The target was a bacterial GntR-family transcriptional regulator, encoded in a cluster with a beta-lactamase; the sequence used may cover only one domain. The binder was a 126-residue nanobody.

Target sequence: MRPAYMRIRDQIKNEIDQEIWKIGERLPSERDLSETFQVSRMTLRQAISLLVEDGVLERRVGSGTFVASTRVQEK

Starting nanobody: QVQLVESGGGLVQAGGSLRLSCAASGRTSGLAAMGWYRQAPGKQRELVAAIVKLVGPQYGDFVKGRFTISRGNAKNTVYLQMNSLSVEDTAVYYCAAKDRGETFSSSVGVDDMDYWGQGTQVTVSS

Here is the predicted structure of the unmutated complex.
């Protein structure tokens, strides 16, 4: 039994790791994502924020959220 | 702009298994879903299984755990493992894919799909 935000974070990360979403690809809006996962906007935003903090996603103001290009290994 | 090629169909005895594959080519980077639909003689085309980005697999009610959809290592390939086949599963099976569009949607009805393969015949004998 995992919190919804962790399940959502893991689902998105796994699809990025499997290259289902390509580097630089724009994710759906937070509204569309919350509807897709059937969760509150707050829960979805928590999941997205964790992925941004981990460098998996990046936010571009006015443009949306994108798969981060820094996944081409700095570590 | 996206081409879908099915393979794996054929004749199988009731109770048997088949594995269908679908390879997508062309401009596949924007696809939101890929899946399988079937049409038996005299019936309308219906969802068998689809993999939808972020949501995962979705199945038609008649599948009842007998079929499993999966992605291949080549990201543009999907498989349908069909077990416990019966005569009622006899149909042409079509691969289909859906563009993401401007507003993301997880729907995978027949009318939601943008690209279709030519179909592969599955015939189940008793």
């Amino acid at each position: 039994m995992r919190p919804a935000y962790m399940r959502i974070r893991d689902q998105i990360k796994n699809e990025i790791d499997q290259e289902i979403w390509k580097i630089g690809e724009r994710l759906p809006s937070e509204r569309d994502l919350s509807e897709t996962f059937q969760v509150s906007r707050m829960t979805l935003r928590q999941a997205i924020s964790l992925l941004v903090e981990d460098g998996v996603l990046e936010r571009r103001v006015g443009s949306g959220t994108f798969v981060a290009s820094t996944r081409v290994q700095e570590k | 702009q996206v081409q879908l090629v099915e393979s794996g169909g054929g004749l199988v005895q009731a109770g048997g298994s088949l594995r269908l594959s679908c390879a997508a080519s062309g401009r596949t980077s924007g696809l939101a879903a890929m899946g399988w639909y079937r049409q038996a003689p005299g019936k309308q085309r219906e969802l068998v299984a689809a993999i939808v980005k972020l949501v995962g697999p979705q199945y038609g009610d008649f599948v009842k755990g007998r079929f499993t959809i999966s992605r291949g290592n080549a990201k543009n390939t999907v498989y349908l493992q069909m077990n416990s086949l019966s005569v009622e599963d006899t149909a042409v099976y079509y691969c289909a894919a859906k563009d993401r569009g401007e507003t993301f949607s997880s729907s995978v009805g027949v009318d939601d799909m943008d690209y279709w393969g030519q179909g592969t015949q599955v015939t189940v004998s008793s």

The site combined a loop segment, bearing target I20, W21, E25 and P28, with helical residues including E15, D32, T36 and F37. It thus mixed hydrophobic and acidic side chains. The starting nanobody met it through K53 and L54 in CDR2, R100 and F104 in CDR3, and framework residues R71 and K75. Numbering is sequential along each chain and follows no antibody scheme. All structures and outcomes here were computed, not measured, and real binding may differ.

## Variant 1: T103A and F104K

Both mutations fell in CDR3. Binder T103 had grazed target D32, while F104 lay against P28, D32 and T36 and made a backbone hydrogen bond to D32. With this pair, engagement was predicted to be impaired. The variant could not be placed reliably and was dropped. Losing the aromatic ring was a plausible cause, though neither mutation was tested alone.

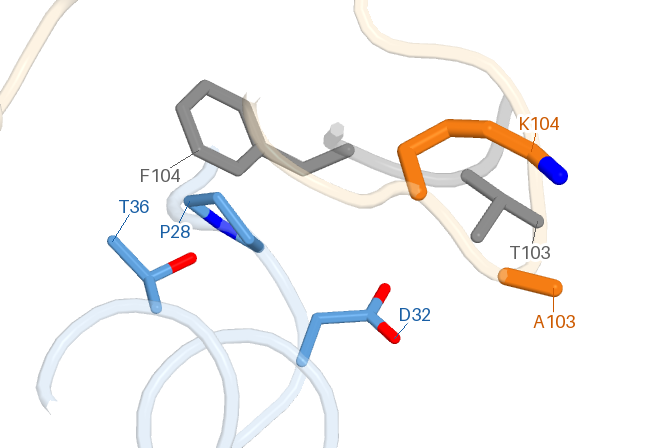
F104K and T103A near target P28, D32 and T36, with old side chains in gray, new ones in orange and target residues in blue. Throughout, dashed lines are the polar contacts of just the one model drawn; the text counts only contacts that most of the models share.

## Variant 2: L54D and T103R

Binder L54 had rested on target W21 and F37, its backbone hydrogen-bonded to E15; T103 only brushed D32. Following L54D and T103R, predicted binding was far weaker than at the start, and no dependable binding mode emerged. The likelier culprit was the aspartate, since burying a charge against aromatic side chains is costly.

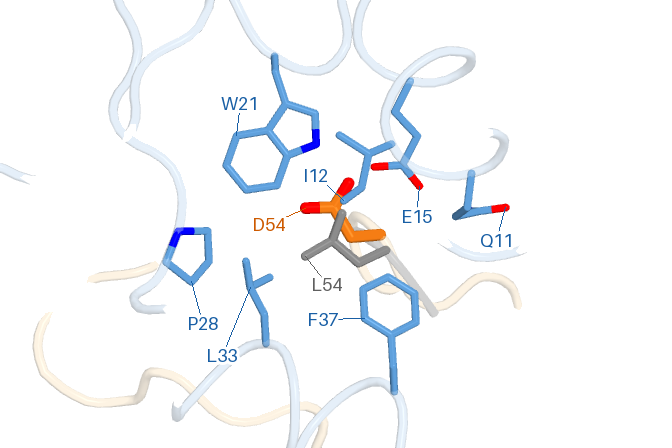
L54D laid onto the earlier design's pose, among target residues including E15, W21, L33 and F37.

## Variant 3: K53Y and R100A

Binder K53 had lain along target I20 and W21, hydrogen-bonding to the I20 backbone and forming a salt bridge with E25. Binder R100 touched P28 and hydrogen-bonded to the backbone of R26 and L27. Modelled engagement by the double variant waned sharply, leaving its position uncertain. Polar contacts had been removed from both loops, and either loss could have mattered.

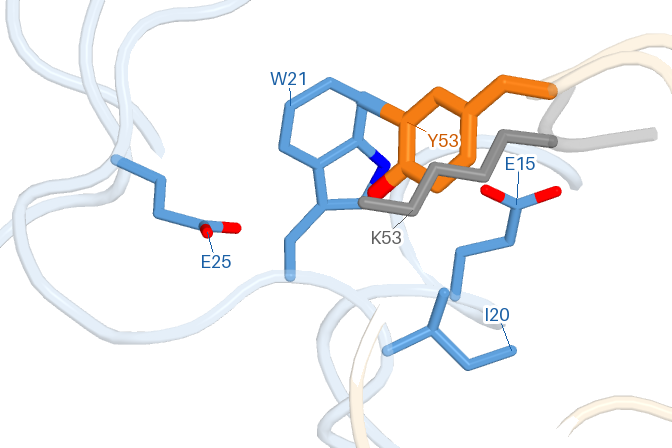
K53Y beside target E15, I20, W21 and E25.

## Variant 4: Q58V

Binder Q58, in CDR2, had made no lasting contact with the target. In silico, Q58V left affinity about the same, and the starting design was retained. The valine made no lasting contact either, which probably explained the tolerance. A salt bridge appeared between binder R100 and target E25 without evident benefit.

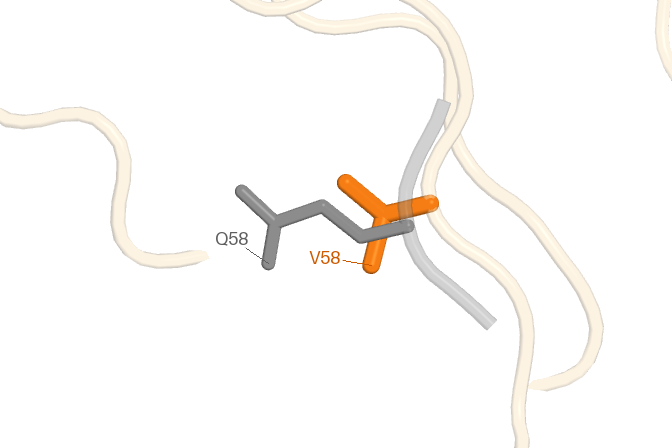
Q58V, with no target residue near enough to be drawn.

## Variant 5: R100E and F104K

These mutations reversed the charge of binder R100, which sat near target R26, and replaced the F104 ring that covered P28, D32 and T36. In the prediction, the variant underperformed the best design so far. It had no trustworthy pose, so any attraction between the glutamate and R26 could not be judged. As in variant 1, suspicion fell on putting lysine in a packing position.

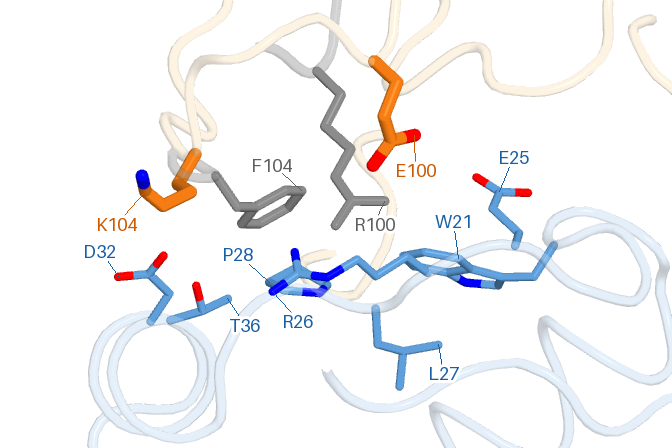
R100E and F104K with target residues including E25, R26, P28, D32 and T36.

## Variant 6: K53L

This mutation changed only binder K53, the partner of target I20, W21 and E25. With K53L, the nanobody was expected to grip the target far worse, and it could no longer be placed with confidence. Leucine offers hydrocarbon surface but no side-chain salt bridge or hydrogen bond, which suggested that the lysine's charged tip or its unbranched reach was important.

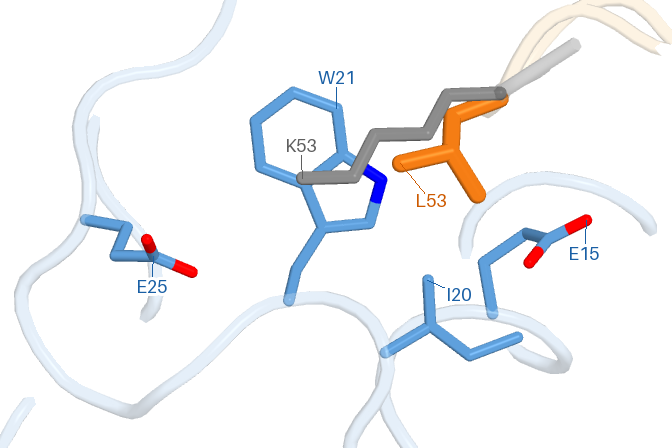
K53L beside target E15, I20, W21 and E25.

## Variant 7: R100M

Binder R100 had touched target P28 and hydrogen-bonded to the backbone of R26 and L27, while holding its positive charge near that of R26. Once the binder took on R100M, its predicted engagement was enhanced, and the mutation was carried forward. The methionine settled against target W21. Relief of charge repulsion and new hydrophobic packing apparently outweighed the lost hydrogen bonds.

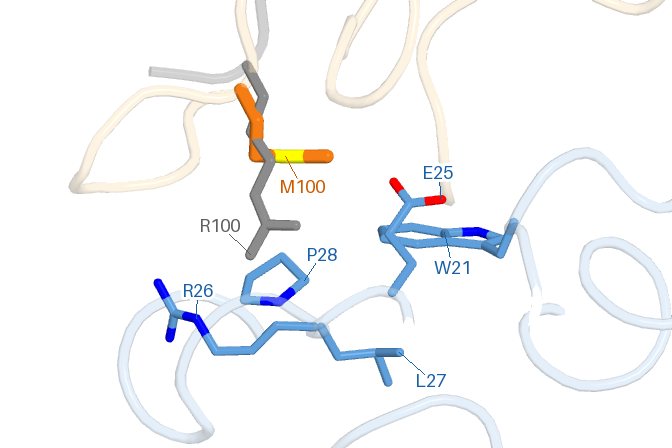
R100M with target W21, E25, R26, L27 and P28.

## Variant 8: V55P and F104Y

In the R100M design, binder V55 skimmed target Q11, E15 and T36, and F104 still covered P28, D32 and T36. Following V55P and F104Y, computed binding was much weaker, with no reliable pose. Proline may have distorted CDR2 next to L54, or the added hydroxyl may have fitted poorly at position 104; the pair could not distinguish these explanations.

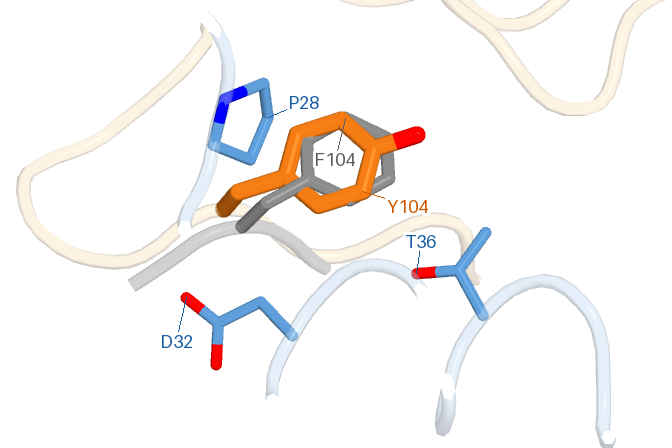
F104Y beside target P28, D32 and T36.

## Variant 9: T103R

Binder T103 had made only glancing contact with target D32. Predicted engagement by the T103R variant persisted essentially unchanged, so the R100M design remained the best so far. The arginine formed salt bridges with target D32 and E35 but also approached R31. Repulsion there, together with the cost of desolvating charged groups, may have cancelled the gain.

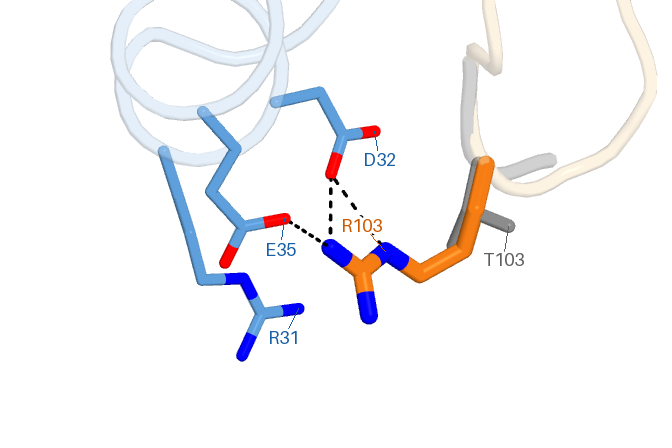
T103R beside target R31, D32 and E35.

## Variant 10: V52I and V55Y

Both of these CDR2 valines had touched the target only lightly, V52 at E15 and V55 at Q11, E15 and T36. In silico, V52I with V55Y raised affinity, and both were kept alongside R100M. The tyrosine lay against target T36 and hydrogen-bonded to it, while binder framework residue N76 gained a hydrogen bond to target K22. I52 made no persistent contact, so the tyrosine seemed the likelier contributor, although an indirect effect of I52 remained possible.

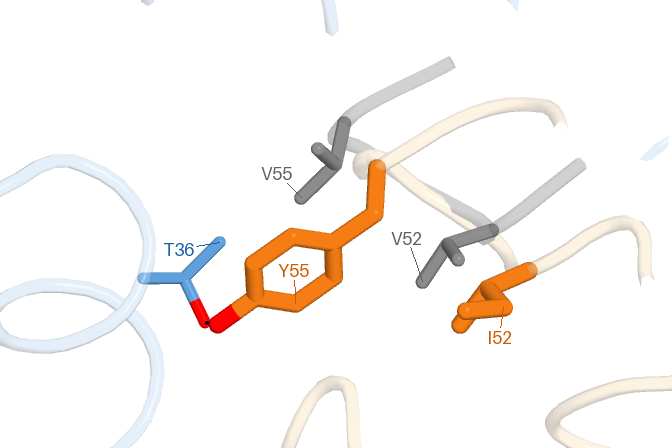
V55Y and V52I, shown with target T36.

## Variant 11: Y55V and T103K

This variant removed the binder tyrosine bonded to target T36 and put lysine in place of T103, at the edge of D32. It was computed to perform like the best design so far and was not adopted. V55 scarcely reached T36, and binder N76 lost its bond to K22. However, K103 formed salt bridges with target D32 and E35, and binder L54 picked up I12. Gains and losses may have balanced.

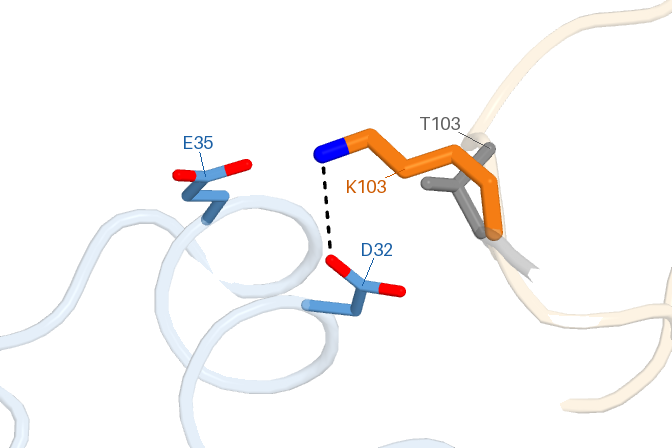
T103K beside target D32 and E35.

## Variant 12: S29R and F104Y

Binder S29, in CDR1, had brushed target K22 and E25, while F104 sat on P28, D32 and T36. With S29R and F104Y, the modelled grip was far worse and the pose unresolved. F104Y had now fared badly with different partners, hinting that this patch did not accept the hydroxyl, though arginine near target K22 could also have hurt.

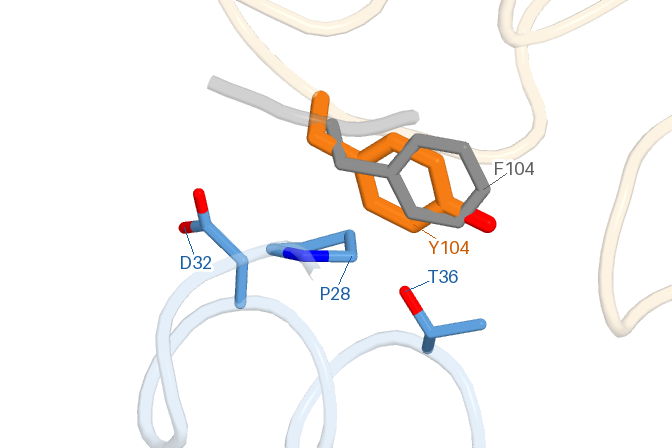
F104Y with target P28, D32 and T36.

## Variant 13: T103R and S105N

In CDR3, binder T103 still only grazed target D32, and S105 had no consistent contact. With T103R and S105N, engagement was predicted to be enhanced, and both joined V52I, V55Y and R100M. R103 again formed salt bridges with target D32 and E35 close to the like charge of R31, but now also packed against R31 and D32. N105 found no steady partner. The closer fit may have helped, but T103R alone had been neutral in variant 9, so the difference could have come from S105N or the altered CDR2.

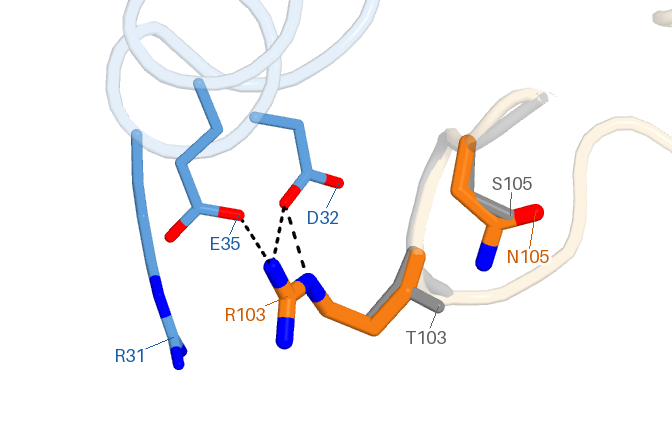
T103R and S105N with target R31, D32 and E35.

## Variant 14: Y55V

Binder Y55, which packed against and hydrogen-bonded to target T36, was returned to valine with no other change. Following Y55V, the nanobody was predicted to bind far more weakly than variant 13. The valine made only faint contact with Q11 and T36, and binder L54 lost its packing on E15. This isolated the value of the tyrosine, which probably both held T36 and steadied its neighbour in the loop.

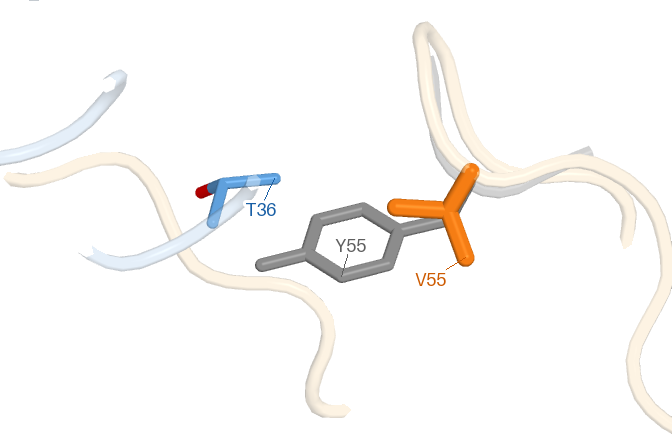
Y55V beside target T36.

## Variant 15: K53V and Y55N

Binder K53 had retained its packing on target I20 and W21 and its salt bridge to E25, while Y55 held T36. Computed engagement by the K53V and Y55N variant fell steeply, and no credible pose was found. The shorter replacements presumably could not sustain those contacts, consistent with the earlier single mutations at both positions.

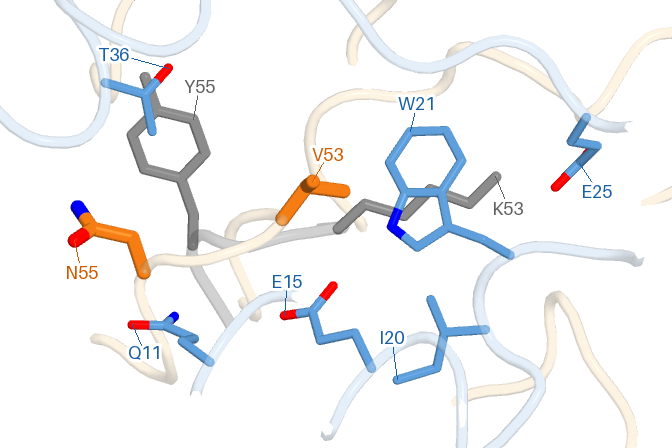
K53V and Y55N with target residues including I20, W21, E25 and T36.

## Variant 16: Y55V and R103T

These reversions removed binder Y55 from target T36 and binder R103 from R31, D32 and E35. In silico, they greatly lowered affinity. The restored valine and threonine made only marginal contacts. Binder L54 gained I12 but lost its packing on E15, and N76 no longer bonded to K22. Because Y55V alone had caused a large drop, the share due to R103T was unclear.

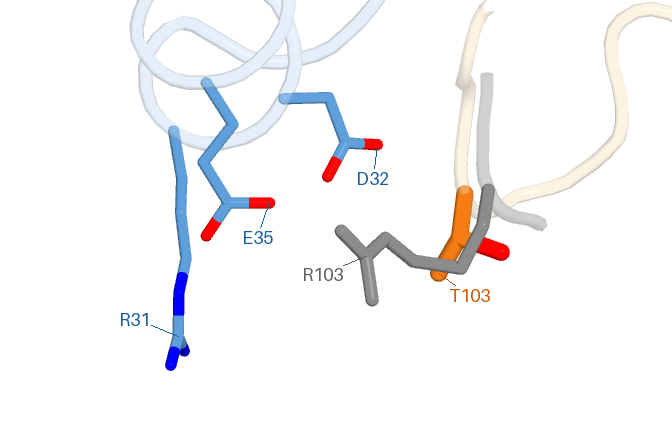
R103T beside target R31, D32 and E35.

## Variant 17: Y55S

This mutation kept a hydroxyl at binder position 55 but removed the ring that had rested on target T36. The variant was predicted to underperform the best design so far by a wide margin. Serine hardly reached Q11 and T36, and packing was lost between binder L54 and E15 and between binder F104 and D32. A hydroxyl seemed insufficient without the ring's length and bulk.

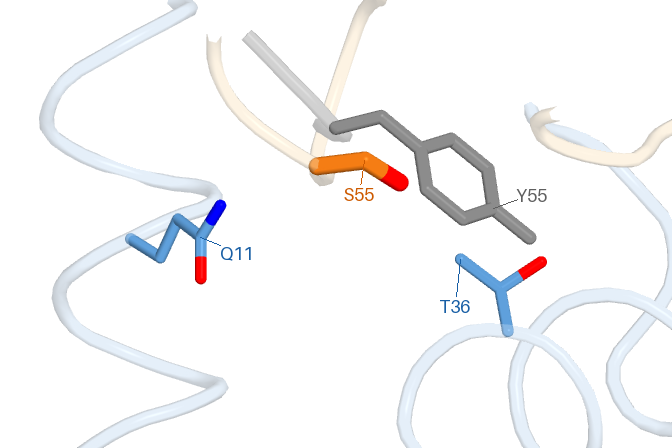
Y55S beside target Q11 and T36.

## Variant 18: K53E and L54F

Binder K53 had paired with target E25. L54 nestled against E15, W21 and F37, with backbone hydrogen bonds to Q11 and E15. With K53E and L54F, the expected grip was far worse, and the nanobody's placement became uncertain. Glutamate would probably repel E25, and phenylalanine may have been too large for the leucine's space, but the effects were not separated.

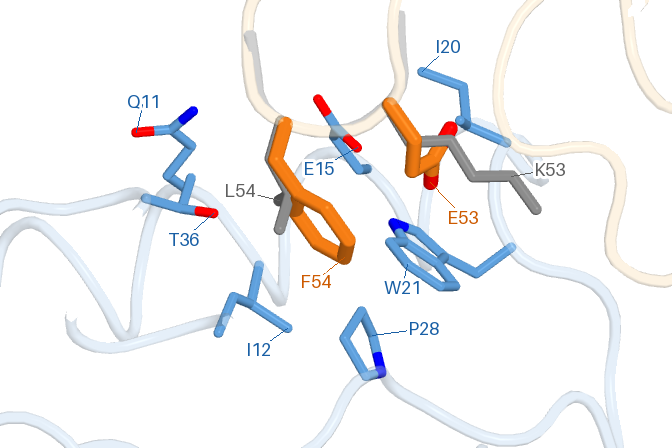
L54F and K53E laid onto the earlier design's pose, with target residues including Q11, E15, I20 and W21.

## Variant 19: Y55I and E102K

Binder Y55 had held target T36, while E102 in CDR3 just reached D32. When the binder took on Y55I and E102K, its predicted engagement was impaired. Isoleucine still packed against T36 but made no hydrogen bond, K102 stayed at the fringe of D32, and binder L54 gained contact with I12. Retained packing might explain why the loss was milder than with valine or serine in this background, although E102K could also have contributed.

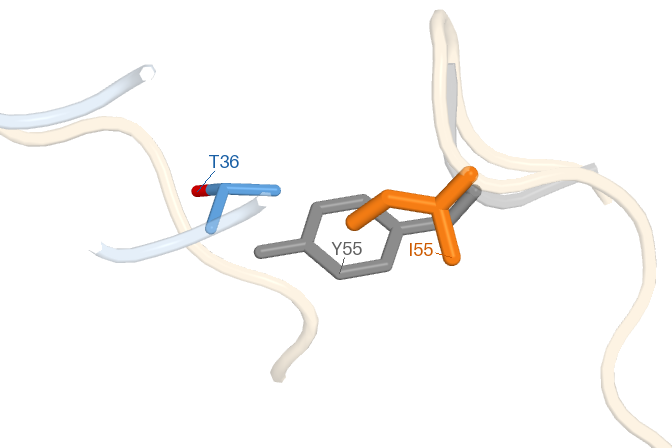
Y55I beside target T36.

## The final design and what the target favored

The best design overall was variant 13, carrying V52I, V55Y, R100M, T103R and S105N. It was predicted to bind far better than the starting nanobody, and its interface was modelled with confidence.

Final sequence: QVQLVESGGGLVQAGGSLRLSCAASGRTSGLAAMGWYRQAPGKQRELVAAIIKLYGPQYGDFVKGRFTISRGNAKNTVYLQMNSLSVEDTAVYYCAAKDMGERFNSSVGVDDMDYWGQGTQVTVSS

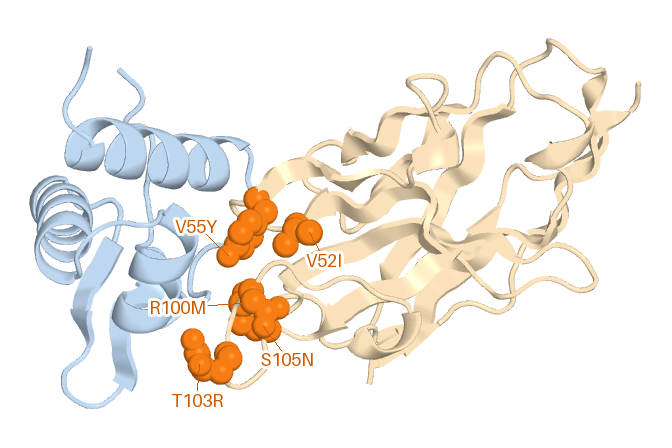
The whole final complex, with the target in pale blue, the binder in pale orange and side chains that differ from the start as orange spheres.

In CDR2, the predictions favored lysine at binder position 53 to lie along target I20 and W21 and pair with E25, leucine at 54 against W21 and F37, and tyrosine at 55 for both packing and hydrogen bonding to T36. In CDR3, they favored uncharged methionine at 100 against W21 and phenylalanine at 104 over P28, D32 and T36. A long, positive side chain at 103 reached D32 and E35, though its benefit depended on context. Binder framework residues R71 and N76 added contacts with I20 and K22 but were never varied.

Single mutations argued most clearly against replacing K53, shrinking Y55, or keeping arginine at 100 near target R26. The predictions also discouraged aspartate or phenylalanine at 54, proline at 55, and lysine or tyrosine at 104, though each of these was seen only alongside another mutation.